# A nanobody against a Streptomyces HEPN domain protein

The starting design is a 114-residue nanobody that rests its CDR3, part of CDR2 and several framework residues against a mostly helical surface of a SAV-6107-like HEPN domain-containing protein from Streptomyces. All structures and outcomes here are computed predictions, not experimental results.

Target sequence: MDHEHWLRGQRLEACRALLAAYDEYAIAASMLTRALEREVEGSRDIGHAFGQAVSAFRNAYWQVRLVGSADVREHASRLRRHFEDHKDCVDQWLDAVLSMQGATIASARAEEERLRVQLGELHDAFMETASRAVSERPANA

Starting design: DVQLQESGGGLVQAGGSLRLSCAASGSIDSFNAVGWWRQAPGKEREFVARITKKGDIILADSVKGRFTISIDSAENTLALQMNRLKPEDTAVYYCFALKYVVYWGQGTQVTVSS

In silico complex, binder last:
Amino acid sequence: MDHEHWLRGQRLEACRALLAAYDEYAIAASMLTRALEREVEGSRDIGHAFGQAVSAFRNAYWQVRLVGSADVREHASRLRRHFEDHKDCVDQWLDAVLSMQGATIASARAEEERLRVQLGELHDAFMETASRAVSERPANA
Amino acid sequence: DVQLQESGGGLVQAGGSLRLSCAASGSIDSFNAVGWWRQAPGKEREFVARITKKGDIILADSVKGRFTISIDSAENTLALQMNRLKPEDTAVYYCFALKYVVYWGQGTQVTVSS
């Protein structure tokens, strides 16, 4: 198998892994934010799933950085930045709930909703970019 | 899992002072925040204080000016200095550490007599 076929296989797998990690993160985040909407910190299992999903997303992102084409890497970077913003917002919301900071709870809740919508849009854009990259032929020199 | 162990509780006269400590099995600097809650008999648990790894502090209104929270990174411990204690401060005090999970200690009894 030549290098181009091997690399295309690696790129497909890296993109699949990032999309799967995003899906797991979205599920884990929704379970935690549902608890935070009730102003409770969530169960230990919910918190562990969220932390595991964060780590898994970051690991999958680095694989895209290693093997992805320039266009795929650029869209993955945008997705990663919004993922980190959303994760940080959830962290702030959780701290505010635990510290009983009512004004911060309200602002974090509103910001989480906005960031979640934007993250979903970037996930969809990455999926389309990854789909195009898998179907394209390598350029001739 | 993280293990947290409180110490320093006991019986004290009103107006007195106590210093609580919390030792963590992992690096205390790895948490987003660490702090204290308390629960008096027959009451819901009550937030007391927390400090973030950047040093941002929140104290409950009922303890402001009397309690001080601090981290000793070299000893890997969290401390709560409690001054001018009142009978209403009587409770079991629980250390907590927050990352994505909230970890709780076993609690230490503080009793403030009149």

Numbering is sequential along each chain, not by an antibody scheme. Binder Trp37, Phe96, Leu98, Val102 and Trp104 gather around the target's own Leu98, while binder Tyr100 and Val101 lie along the helix bearing target Gly47 and Gly51. Binder Asp1, Arg45 and Arg50 form salt bridges with target Arg44, Glu41 and Asp95, respectively.

## CDR2 and the middle of CDR3

Variant 1, Ile58→Arg + Tyr100→Lys, is predicted to weaken binding greatly. In the starting design, binder Ile58 touches target Gln101, and binder Tyr100 covers target Phe50, Gly51 and Val54. Flexible, charged side chains may replace this packing poorly, but the variant cannot be placed reliably on the target.

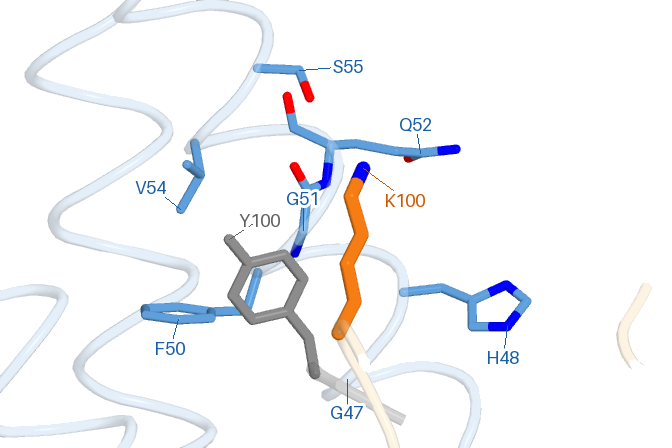
Tyr100→Lys laid onto the earlier pose, with the old side chain gray, the new one orange and target residues, including Phe50, Gly51 and Val54, blue. Throughout, dashed lines are the polar contacts of just the one model drawn; a bond that most other predictions lack is treated as absent in the text.

For variant 2, Arg50→His + Ile58→Leu + Val101→Ile, predicted binding is much weaker. No dependable pose emerges. Histidine is shorter than arginine and mostly neutral, so losing the salt bridge to target Asp95 is a plausible cause, though the extra bulk of isoleucine near target Gly47 could also matter.

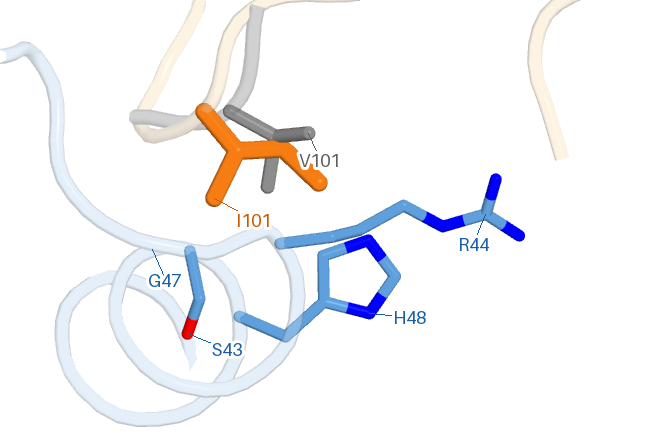
Val101→Ile laid onto the earlier pose, beside target Arg44, Gly47 and His48.

Variant 3 combines Ile58→Glu + Leu98→Ala, and the predicted effect is strongly negative. Binder Leu98 sits against target Leu94, Asp95 and Leu98, a patch that alanine would probably leave underfilled. Glutamate also brings a charge near target Gln101, but the variant's contacts are too uncertain to read.

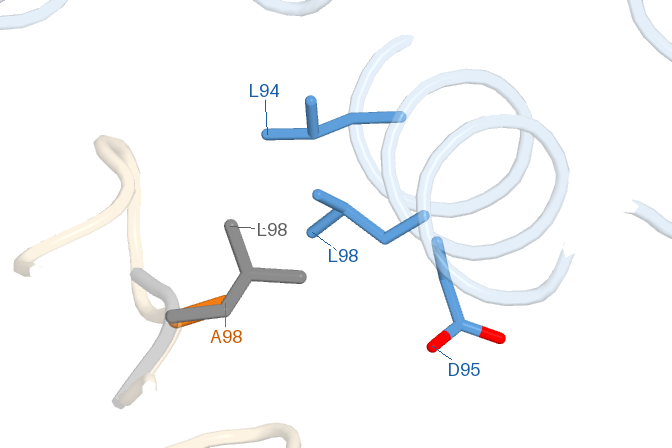
Leu98→Ala beside target Leu94, Asp95 and Leu98.

## The flanks of CDR3

With variant 4, Phe96→Tyr + Tyr103→Leu, predicted binding is improved. Binder Tyr96 keeps an aromatic ring against target Leu98, and binder Leu103 grazes target Arg44 where the tyrosine had no steady contact. These small differences do not clearly explain the gain. Both mutations carry forward into the best design so far.

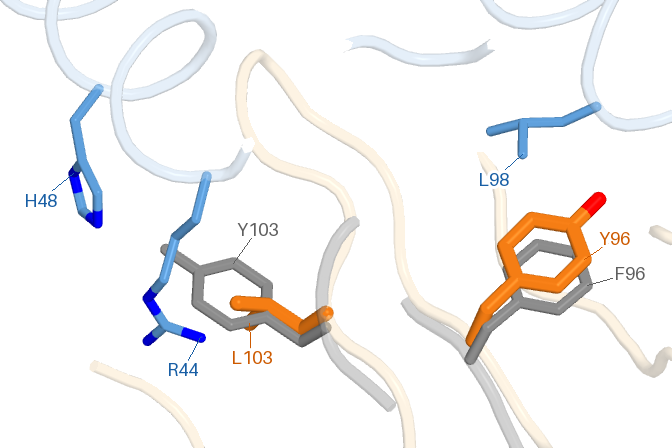
Phe96→Tyr + Tyr103→Leu with target Arg44, His48 and Leu98.

Variant 5, Tyr96→Phe + Leu103→Ile, is predicted to weaken binding. The phenylalanine still meets target Leu98, but the isoleucine loses the light touch on target Arg44. Binder Asp1, Trp37 and Val102 also lose their contacts with target Arg44, Met100 and Glu41, respectively, suggesting a shift in how the nanobody sits.

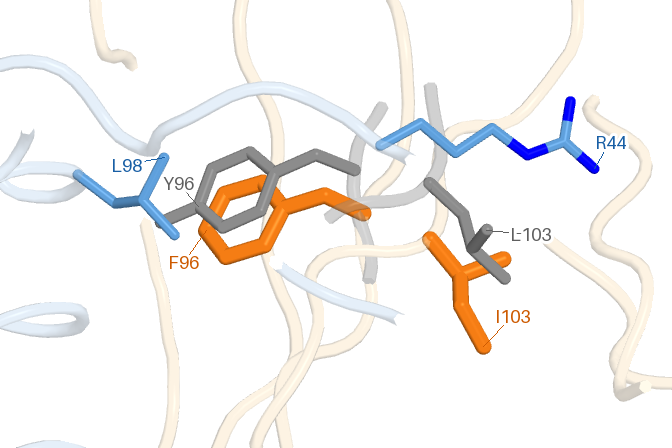
Tyr96→Phe + Leu103→Ile with target Arg44 and Leu98.

## Around target Asp91 and Asp95

Variant 6 introduces Leu98→Arg + Tyr100→Glu, and predicted binding is much stronger. Binder Arg98 retains the packing against target Leu94, Asp95 and Leu98 and adds salt bridges to Asp91 and Asp95. Its hydrocarbon stem and positive tip seem well matched to this mixed surface, although the paired mutations share the credit. Binder Glu100 lies against target Gly47, Phe50 and Gly51.

Elsewhere, binder Asn32 and Trp104 gain hydrogen bonds to target Asp91 and Glu41, respectively, while binder Arg45 loses its salt bridge. This becomes the best design so far.

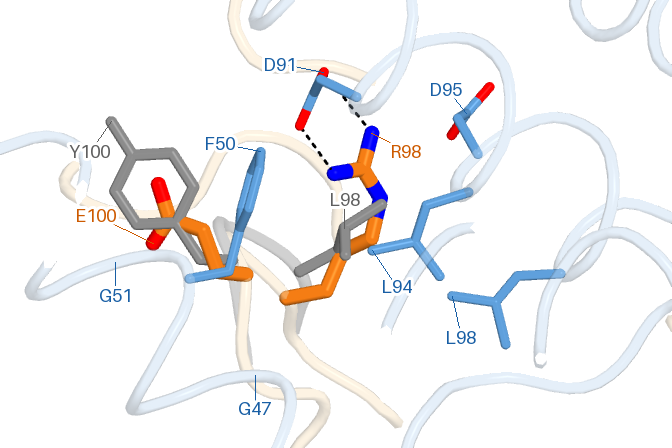
Leu98→Arg + Tyr100→Glu with target Phe50, Gly51, Asp91 and Asp95.

Variant 7, Asn32→Ala + Tyr96→Phe + Glu100→Tyr, leaves predicted binding essentially unchanged. Alanine gives up the hydrogen bond to target Asp91, and phenylalanine only brushes target Leu98. Binder Tyr100 keeps the glutamate's contacts and also reaches Asp91, so gains and losses may cancel. The mutations are not kept.

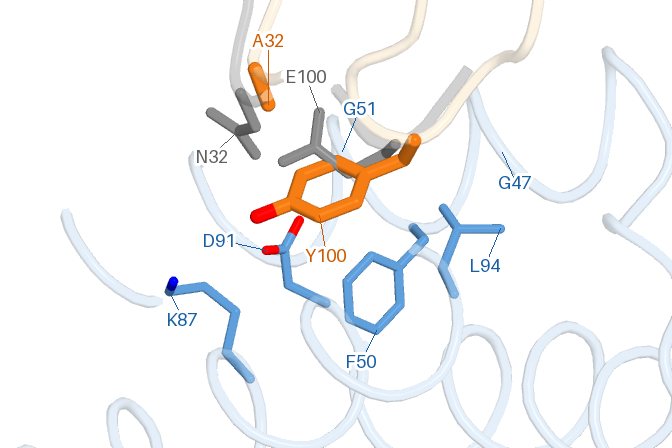
Glu100→Tyr + Asn32→Ala with target Gly47, Phe50, Lys87 and Asp91.

In variant 8, Asn32→Ser + Arg50→Asn, predicted binding is sharply reduced. The serine loses the hydrogen bond to target Asp91, and binder Asn50 trades the salt bridge with target Asp95 for a faint contact with Ser99. A new bridge from binder Glu100 to target Lys87 does not compensate. Since variant 7 tolerates losing Asn32, the loss of Arg50 is the likelier cause.

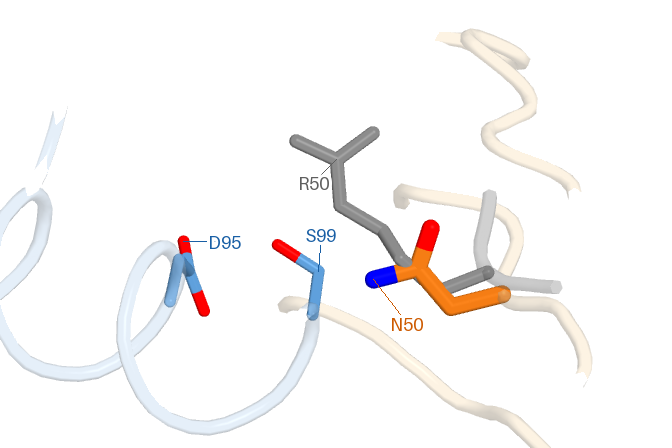
Arg50→Asn beside target Asp95 and Ser99.

## CDR3 and its neighbouring loops

The predicted effect of variant 9, Arg98→Glu + Val101→Thr, is strongly negative. The complex has no trustworthy pose, but glutamate would be expected to repel target Asp91 and Asp95, the arginine's former partners. Threonine also adds a polar group where valine rests against target Gly47 and His48.

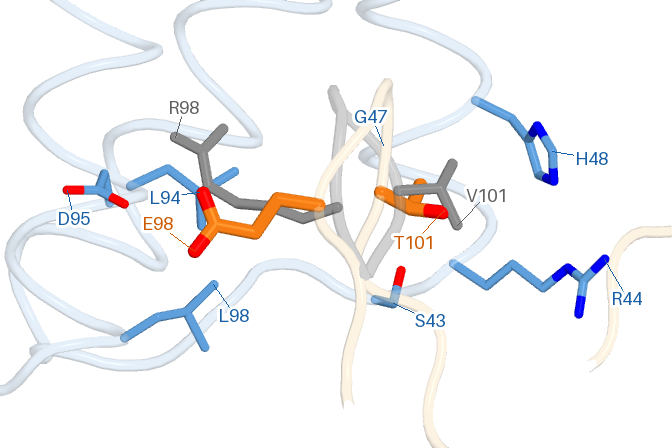
Arg98→Glu + Val101→Thr laid onto the earlier pose, with target Gly47, His48, Leu94 and Asp95.

Variant 10, Ile58→Gln + Val102→Lys, gives far weaker predicted binding. Binder Val102 normally touches target Glu41 and Leu98. Lysine could in principle pair with the glutamate, but may be too long and polar beside the leucine. The pose is uncertain, and the glutamine facing target Gln101 may contribute too.

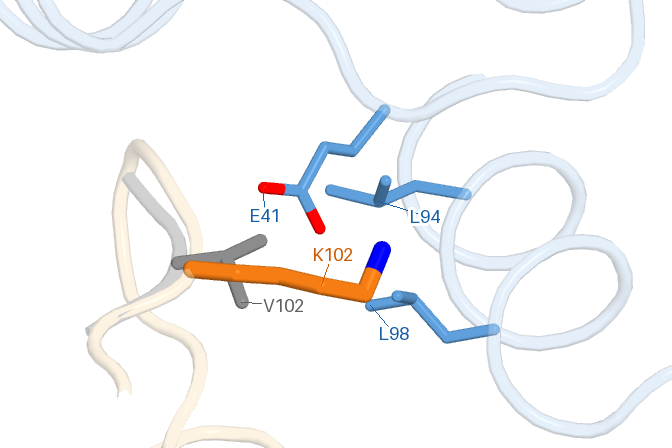
Val102→Lys laid onto the earlier pose, near target Glu41, Leu94 and Leu98.

For variant 11, Ile58→Leu + Arg98→Leu, predicted binding is reduced. Both leucines preserve the local packing, but the arginine's salt bridges to target Asp91 and Asp95 disappear. Binder Asn32, Trp37 and Tyr96 also lose contacts, while binder Glu100 gains a bridge to target Lys87. This suggests that the charge of binder Arg98 adds something beyond packing.

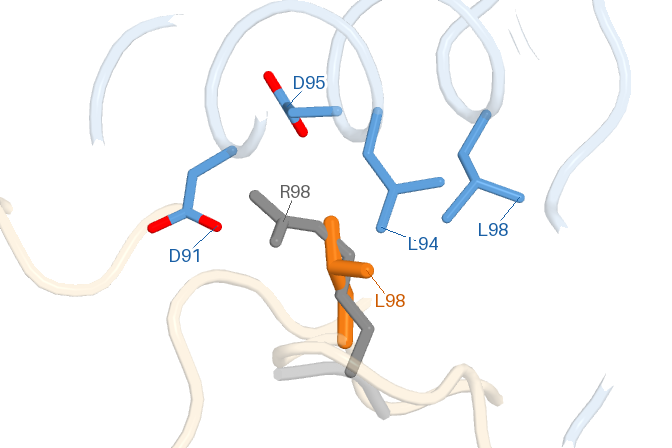
Arg98→Leu with target Asp91, Leu94, Asp95 and Leu98.

Variant 12, Asn32→Asp + Val101→Ala, has a roughly neutral predicted effect. Binder Asp32 puts a like charge near target Asp91, which loses its bridge to binder Arg98. The alanine keeps contact with target Gly47 but not His48. A bridge from binder Glu100 to target Lys87 may offset these losses, or the lost contacts may matter little. Variant 6 remains the best design so far.

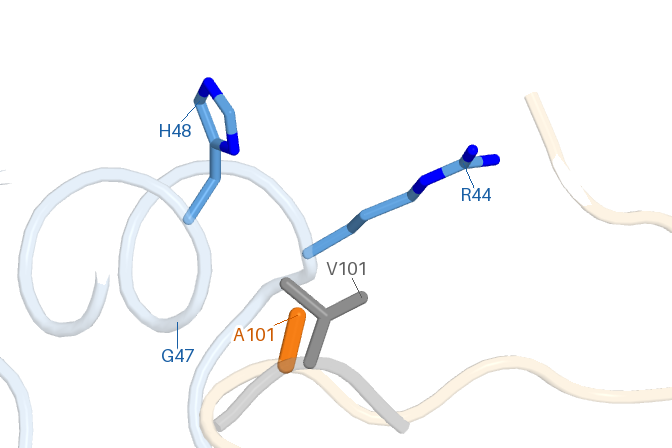
Val101→Ala beside target Arg44, Gly47 and His48.

Variant 13, Arg98→Lys + Val101→His + Val102→His, is predicted to weaken binding severely. Lysine keeps the positive charge but lacks arginine's broad hydrogen-bonding tip, and the histidines may crowd sites that valines fill near target Gly47 and Leu98. With no reliable pose, these explanations remain guesses.

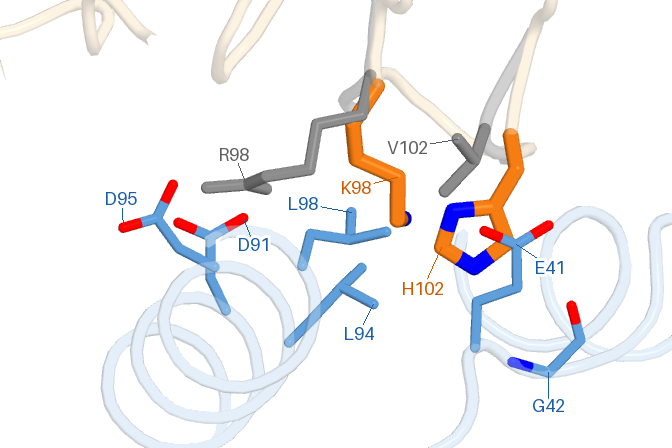
Arg98→Lys + Val102→His laid onto the earlier pose, with target Glu41, Asp91, Asp95 and Leu98.

With variant 14, Ile58→Leu + Glu100→Tyr + Leu103→Tyr, the predicted effect is positive. Binder Leu58 still meets target Gln101, binder Tyr100 adds packing against target Lys87, and binder Tyr103 sits more fully on target Arg44. The broader rings may account for the gain, even though binder Trp37 loses touch with target Met100. All three mutations enter the best design so far.

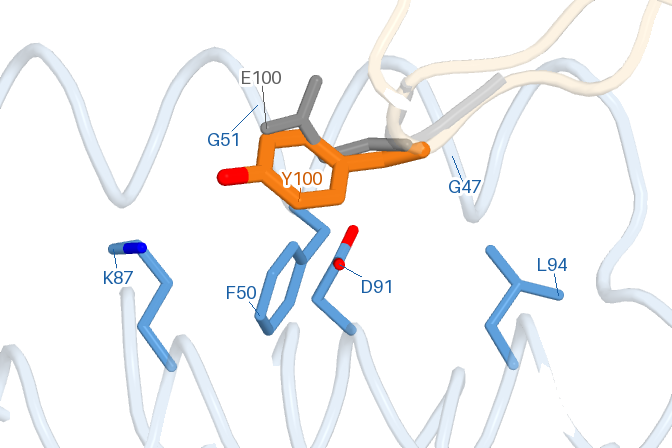
Glu100→Tyr with target Gly47, Phe50, Gly51 and Lys87.

Variant 15 makes Asn32→Gly + Arg98→Val, and predicted binding is much weaker. Glycine loses the hydrogen bond to target Asp91, while the short valine forms no salt bridges and reaches only target Leu94. Binder Tyr100, Val101 and Tyr103 also lose contacts. Earlier tolerance at binder position 32 points to the missing arginine as the probable cause.

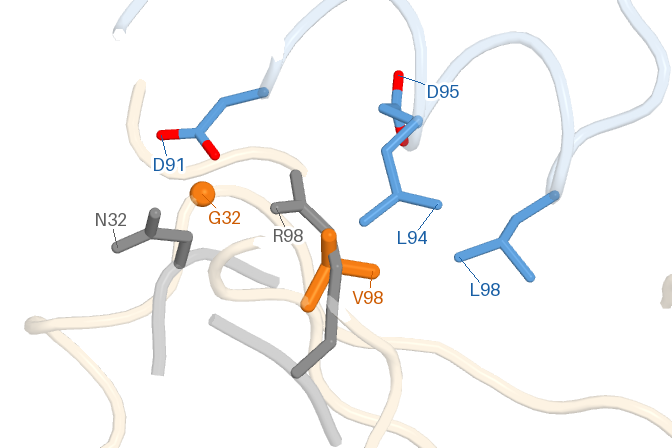
Arg98→Val + Asn32→Gly with target Asp91, Leu94, Asp95 and Leu98.

## The whole interface

Variant 14 is the best design overall, with much stronger predicted binding than the start. Its net mutations are Ile58→Leu + Phe96→Tyr + Leu98→Arg, since binder positions 100 and 103 have returned to tyrosine.

Final design: DVQLQESGGGLVQAGGSLRLSCAASGSIDSFNAVGWWRQAPGKEREFVARITKKGDILLADSVKGRFTISIDSAENTLALQMNRLKPEDTAVYYCYARKYVVYWGQGTQVTVSS

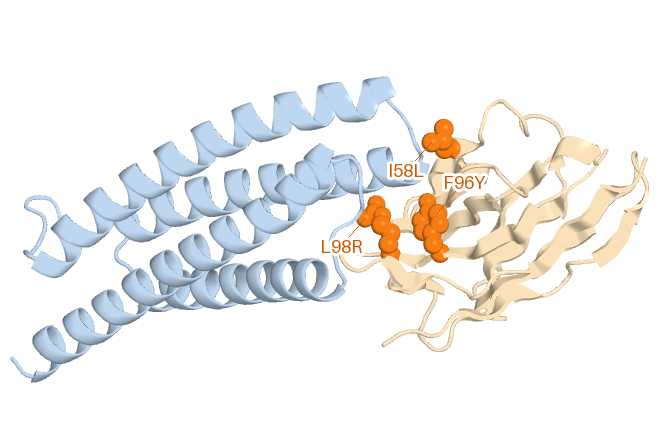
The final complex, with the target pale blue, the binder pale orange and side chains that differ from the start as orange spheres.

The predictions favor arginine at binder positions 50 and 98, both paired with target Asp95, with Arg98 also reaching target Asp91 and the adjacent leucines. They favor aromatic or nonpolar side chains around target Leu98, supplied by binder Trp37, Tyr96, Val102 and Trp104. Tyrosines at binder positions 100 and 103 suit the final combination, though glutamate and leucine there also appear in improved designs. Binder position 58 accepts leucine or isoleucine, position 101 accepts valine or alanine, and position 32 seems permissive.

The predictions argue against removing either arginine, especially for a short or acidic residue at binder position 98. They also disfavor polar or charged replacements at binder positions 58 and 102, and larger ones at 101. Every variant changes several residues at once, so these preferences are inferred from combinations.